Target, prefoldin subunit beta from a Candidatus Woesearchaeota archaeon: MTKEAEIQEKIMQMQSLQQRLQVFAAQKQQFQLQQIEIENALKEVSKTKKPVYSLVGEIMIEKTVSSIKKDLEIKKKEIDIKVKNIEIQEKKTRKSADELQKEVTKVLK

Starting binder, an 80-residue minibinder: SIEKEFENFKSQVRILEEILKSIGLSEKKMKKIRKSIRRAIRAMRVAAEEAKNEKDAKKAASIILRGLIKEILRIAKEKD

Here is the predicted structure of the unmutated complex.
């Protein structure tokens, strides 16, 4: 491959990695919104001793405070794991993108 | 969809512009590069209108993007 063809491929790869980072950021933001929703629900459930209601499809199901709290904590753990996995992928991708940017900068400056 | 491929292409060239800004090319070169990006977007719009399916649009996007990067390399190598 020529020097110019190599640089062209590095720029294309760097663009692709940056696009992947934008996808990861969007996915992380969606899960982080769910984290906020779950935290707010846990706060509200902790304020009451009355039964609460869960919407499942079109059906409202009565649940105890203890039951809904347990469900929310399980969901919170699941979402936390998803966020952590995305952060691992972001870190790897960011490192690769930064290394390519250094290479391309040396050639183009 | 074809429309989705056009929107993806616009995202790709926007990211490319940001990369080149972070590298620190001269403003004179960046002006030329932004012109080339605008021409590439117009070419992709025409290609998307003529595309028969999503695969056709993806192929056009790849060709136009490669041509754009080649022109960017030429501009970057110019003497200031």
């Amino acid at each position: 491959m020529t020097k110019e063809a190599e640089i062209q491929e590095k720029i294309m790869q760097m663009q692709s990695l940056q696009q992947r980072l934008q996808v990861f950021a969007a996915q992380k933001q969606q899960f982080q919104l769910q984290q906020i929703e779950i935290e707010n629900a846990l706060k509200e459930v902790s304020k009451t001793k009355k039964p609460v209601y869960s919407l499942v499809g079109e059906i409202m199901i009565e649940k105890t405070v203890s039951s809904i709290k347990k469900d929310l904590e399980i969901k919170k753990k699941e979402i936390d794991i998803k966020v952590k996995n995305i952060e691992i992928q972001e870190k790897k991708t960011r490192k690769s993108a930064d290394e390519l940017q250094k290479e391309v900068t040396k050639v183009l400056k | 969809s074809i429309e989705k491929e056009f929107e993806n292409f616009k995202s790709q060239v926007r990211i490319l512009e940001e990369i080149l800004k972070s590298i620190g090319l001269s403003e004179k070169k960046m002006k030329k590069i932004r012109k080339s990006i605008r021409r590439a977007i117009r070419a992709m719009r025409v290609a998307a209108e003529e595309a028969k399916n999503e695969k056709d649009a993806k192929k056009a996007a790849s060709i136009i993007l490669r041509g754009l990067i080649k022109e960017i390399l030429r501009i970057a190598k110019e003497k200031d």

The site spanned two helical stretches of the target: a glutamine-rich one near the N-terminus, including the hydrophobic I7, I11, M12 and M14, and a C-terminal one bearing Q101, T105 and L108. The starting binder engaged it through helices 1 and 3. All structures were modeled, and the binding effects are estimates untested by experiment. Each mutant was built on, and compared with, the best design so far, called the template.

## Mutant 1: S11A

With S11A, predicted binding deteriorated versus the template. Binder S11, in helix 1, had grazed target Q19 and Q22, whereas alanine made no stable contact. The hydroxyl may have suited these polar neighbors, although so faint a contact explained little.

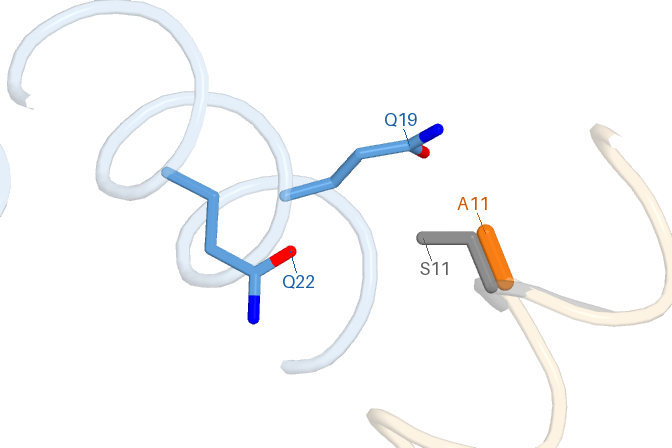
Binder mutation S11A near target Q19 and Q22, with the old side chain gray, the new one orange and target residues blue. The close-ups each come from a single predicted structure, whose polar contacts are dashed; a bond that most other predictions lack is treated as absent in the text.

## Mutant 2: I23F and K70E

In the model, I23F with K70E appeared to leave the binder worse at binding. In helix 1, I23 had rested against target T105 and L108; the larger phenylalanine met M14, Q101, V104 and L108. Binder position 70, in helix 3, only brushed target Q8 with either charge. Binder K77 gained a salt bridge to target E4, but N8 lost its hydrogen bond to target Q19 and I69 left target I11. Neither mutation could be blamed individually.

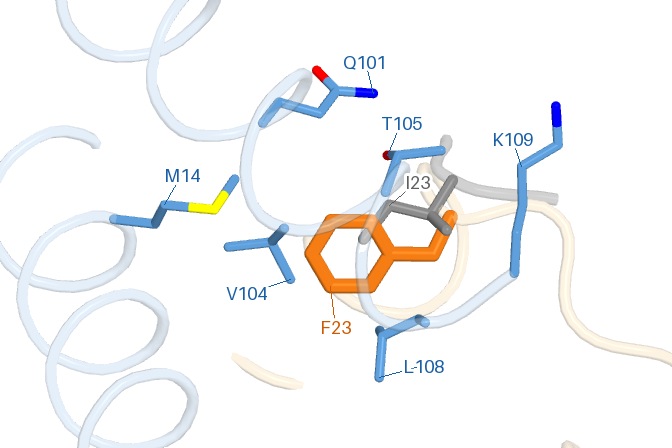
Binder mutation I23F with target M14, Q101, V104, T105, L108 and K109.

## Mutant 3: L25V

The computed binding call for L25V was no change. This binder loop residue had lightly touched target L108, and the shorter valine lost that contact, while binder I23 picked up target V104. The leucine seemed to contribute little.

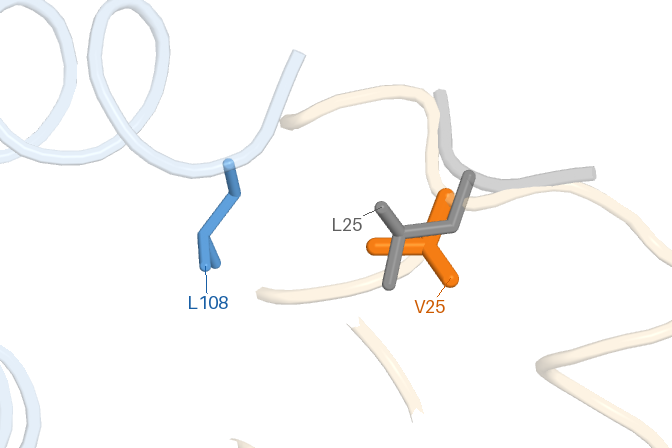
Binder mutation L25V beside target L108.

## Mutant 4: K77I

With K77I, predicted binding held steady. Near the end of helix 3, the lysine had skimmed target V107, and isoleucine skimmed L108 instead. Binder A76 gained target L108, while L73 exchanged target Q8 and I11 for E4. Added hydrophobicity at this edge apparently just redistributed contacts.

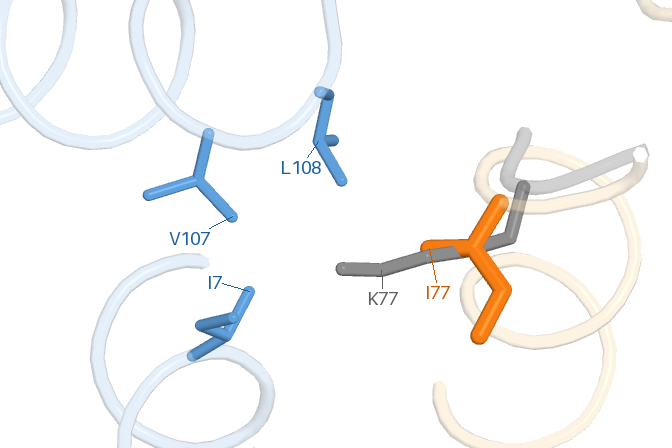
Binder mutation K77I with target I7, V107 and L108.

## Mutant 5: Q12Y

Q12Y appeared to make the modeled binder better at binding the target. In helix 1, glutamine had lain against target Q15 alone, whereas tyrosine also covered I11 and M12. The pose shifted: binder N8 hydrogen-bonded to target Q15, S11 settled against that residue, and I15 traded target Q19 and Q22 for I11. The broad aromatic ring probably helped by burying the hydrophobic patch among the target's glutamines. This mutant became the template.

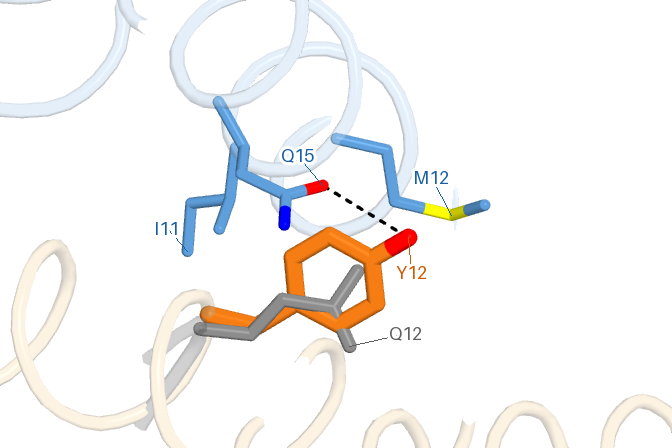
Binder mutation Q12Y with target I11, M12 and Q15, the old binder laid onto the new pose.

## Mutant 6: L65I and R66E

The predicted call for L65I with R66E, both in helix 3, was a large loss. Binder position 65 stayed against target Q8. R66 had lain along target E4 and A5 and hydrogen-bonded to Q8, but glutamate retained only a faint contact with Q8. Binder S62 also lost a hydrogen bond to target Q8, although Y12 gained one. A shorter, negative side chain near target E4 was a plausible cause, but the mutations were not separated.

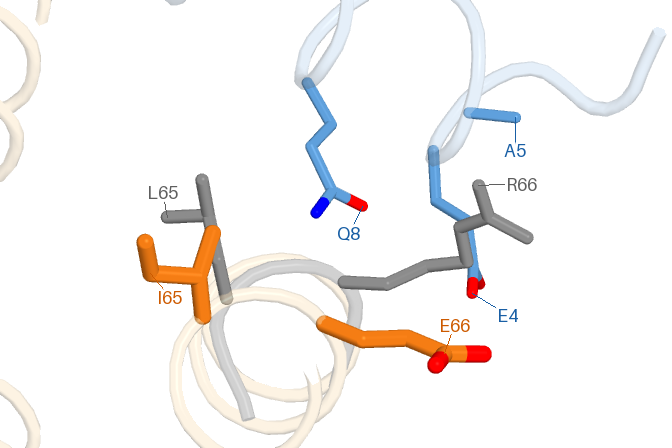
Binder mutations L65I and R66E with target E4, A5 and Q8.

## Mutant 7: Y12R

With Y12R, predicted binding fell below that of the template. Arginine hydrogen-bonded to target Q15 and reached Q19, but gave up the tyrosine's contacts with I11 and M12. The pose shifted, and binder I15 moved from target I11 back to Q19. Together with the original glutamine, this suggested that polar contacts here could not replace coverage of the hydrophobic patch.

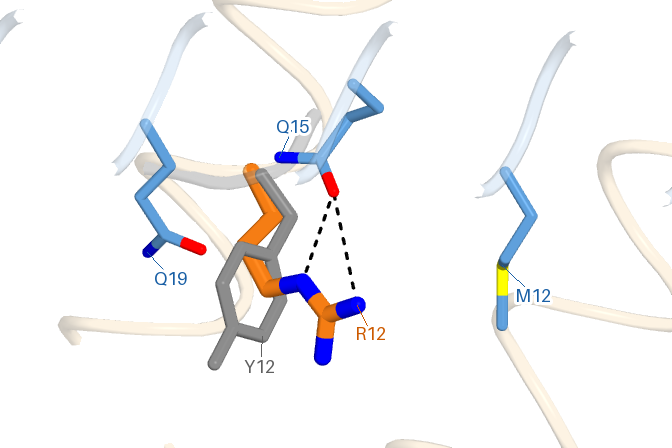
Binder mutation Y12R with target M12, Q15 and Q19, the old binder laid onto the new pose.

## Mutant 8: L73M

In the model, L73M left the binder no better or worse at binding. Methionine kept this helix 3 position against target K3, E4 and I7, but dropped the leucine's contact with L108. Either hydrophobic side chain seemed adequate.

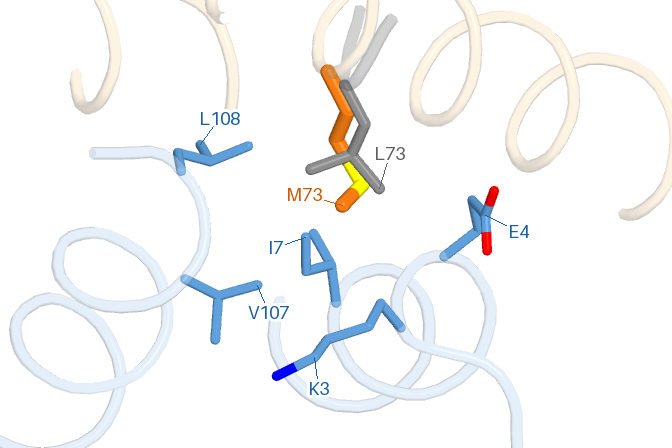
Binder mutation L73M with target K3, E4, I7, V107 and L108.

## Mutant 9: R66K

The computed call for R66K was no change. Like arginine, lysine lay along target E4 and A5, and it touched Q8 without the hydrogen bond. That bond therefore looked dispensable. A long, positive side chain near the acidic E4 may have mattered more, consistent with the loss in the mutant containing R66E.

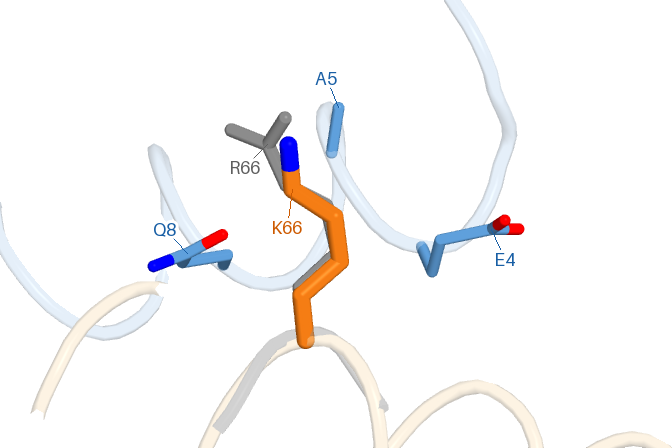
Binder mutation R66K with target E4, A5 and Q8.

## Mutant 10: S62Q and I72Y

With S62Q and I72Y, both in helix 3, predicted binding improved. S62 had hydrogen-bonded to target Q8; the longer glutamine instead rested against Q8 and M12. I72 had only grazed target L108, whereas tyrosine lay against it and hydrogen-bonded to its backbone, a use for both ring and hydroxyl. Binder L65 gained target I11, while L20 lost target L108 and L73 lost target I7. Either mutation could have supplied the gain, and both entered the template alongside Y12.

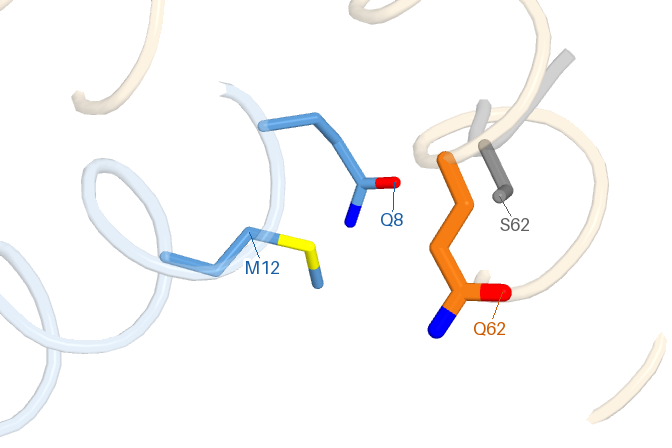
Binder mutation S62Q with target Q8 and M12.

## Mutant 11: I63S and A76N

I63S with A76N appeared to leave modeled binding unchanged. Binder position 63, in helix 3, had no lasting target contact as either residue. Farther along that helix, A76 had none, and asparagine only brushed target L108 and K109. Both positions seemed peripheral to binding.

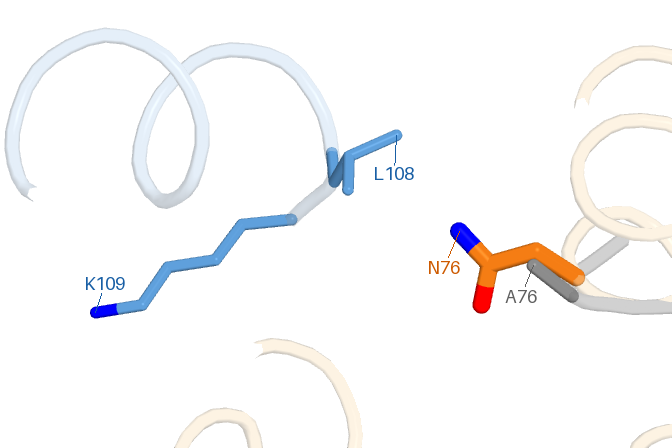
Binder mutation A76N near target L108 and K109.

## Mutant 12: I23P and I69K

The predicted call for I23P with I69K was a large loss. Binder I23 had contacted target L108 and K109, and I69, in helix 3, had sat against target E4, I7 and Q8. The mutant could not be placed reliably on the target, so its contacts were unknown. Proline may have distorted helix 1, or lysine may have brought a charge into a tightly packed spot.

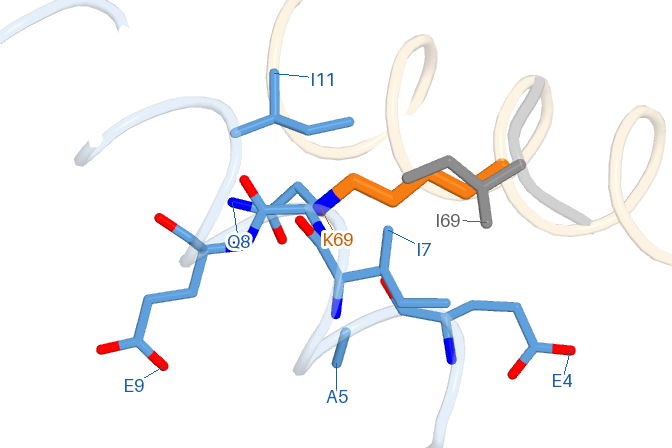
Binder mutation I69K with target E4, A5, I7, Q8, E9 and I11, the mutant laid onto the template's pose.

## Mutant 13: I69Y

With I69Y, predicted binding deteriorated sharply, and again no trustworthy pose emerged. A change at binder position 69 was thus enough to upset the modeled complex. The space against target E4, I7 and Q8 probably suited a compact hydrophobic residue, with tyrosine too bulky and lysine too long or polar.

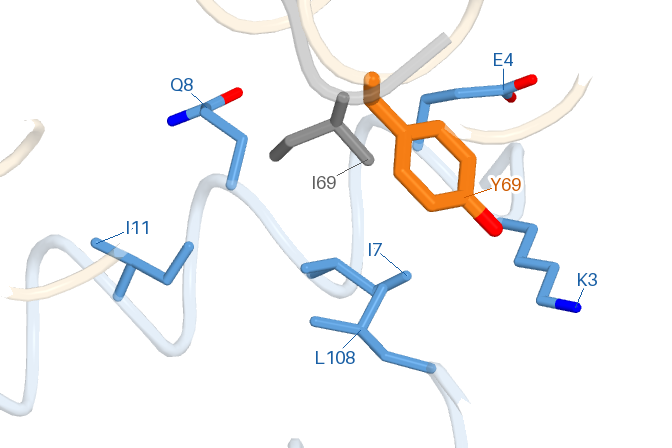
Binder mutation I69Y with target K3, E4, I7, Q8, I11 and L108, the mutant laid onto the template's pose.

## Mutant 14: A76N

In the model, A76N alone made binding neither better nor worse. Asparagine again just reached target L108 and K109, which alanine had not. This suggested that the earlier pairing with I63S had not hidden opposing effects.

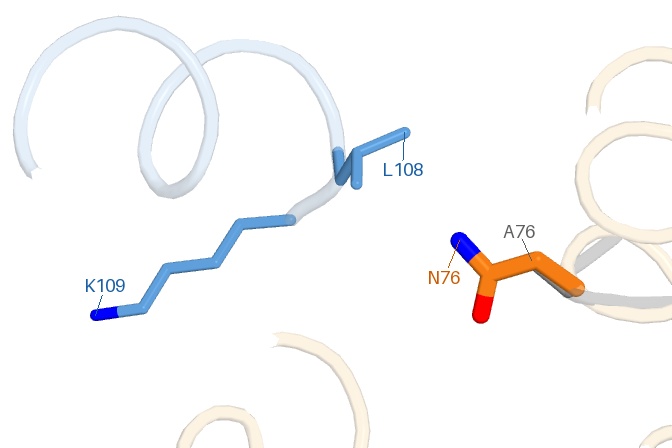
Binder mutation A76N with target L108 and K109.

## Mutant 15: L20V

The computed call for L20V was no change. Leucine and valine at this helix 1 position both made only glancing contact with target L108, so shortening the side chain presumably removed little from the interface.

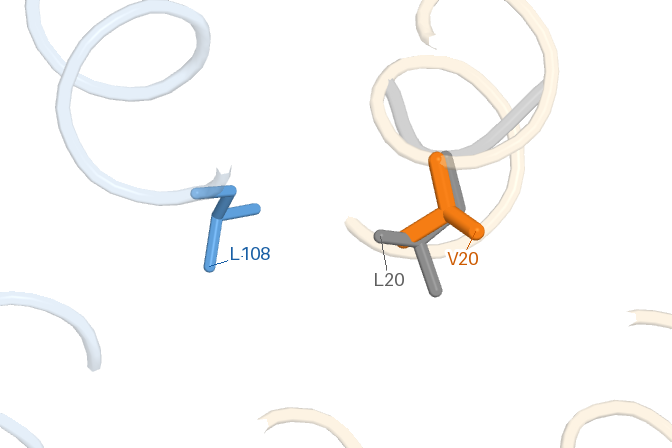
Binder mutation L20V beside target L108.

## Mutant 16: Q62L

With Q62L, predicted binding stayed level with the template. Glutamine had rested against target Q8 and M12; leucine kept the M12 contact, and its backbone hydrogen-bonded to Q8. Binder L65 lost target I11. The amide thus seemed unnecessary, perhaps because either side chain could reach M12.

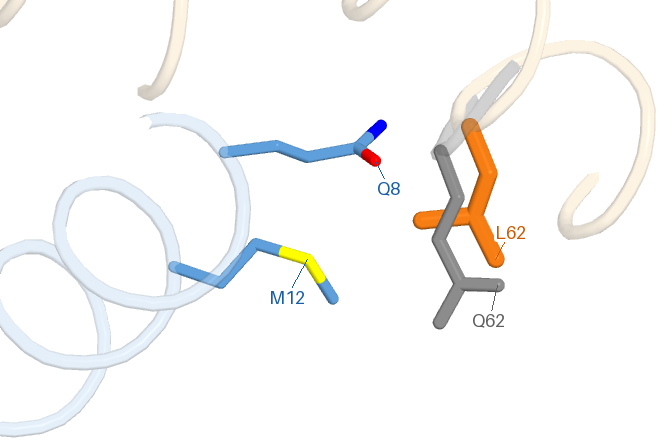
Binder mutation Q62L with target Q8 and M12.

## Final design and target preferences

The best design was mutant 10, carrying Q12Y, S62Q and I72Y: SIEKEFENFKSYVRILEEILKSIGLSEKKMKKIRKSIRRAIRAMRVAAEEAKNEKDAKKAAQIILRGLIKEYLRIAKEKD

Its predicted binding was far better than that of the starting binder, and its interface was modeled with confidence.

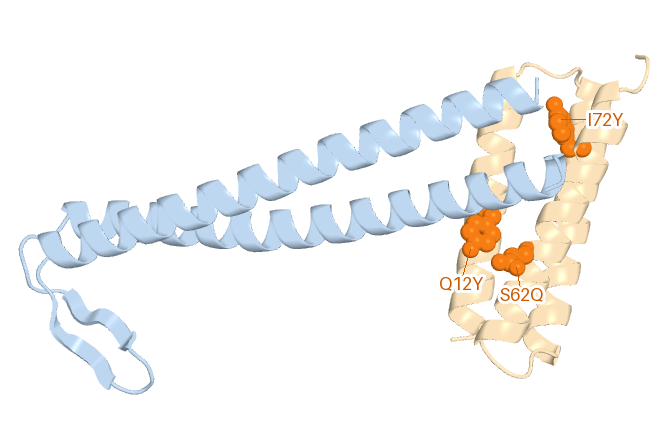
The final complex, with the target pale blue, the binder pale orange and side chains that differ from the start as orange spheres.

The predictions favored covering the target's hydrophobic residues while keeping polar partners for its glutamines. In binder helix 1, they preferred tyrosine at 12, over target I11 and M12, to glutamine or arginine, and serine at 11 to alanine. Binder N8 hydrogen-bonded to target Q15 and Q19, while I15, L16, I19 and I23 formed a hydrophobic strip running from target I11 and M14 to L108.

In binder helix 3, the predictions favored isoleucine at 69 and accepted arginine or lysine at 66, beside target E4. They also favored glutamine or leucine at 62, against target M12, combined with tyrosine at 72, against target L108. The substitutions tried at binder positions 20, 25, 63, 73, 76 and 77 made little difference. The clearest change to avoid was a bulky aromatic at 69. Lysine at 69, glutamate at 66, and proline or phenylalanine at 23 were also suspect, although each was tried only alongside another mutation.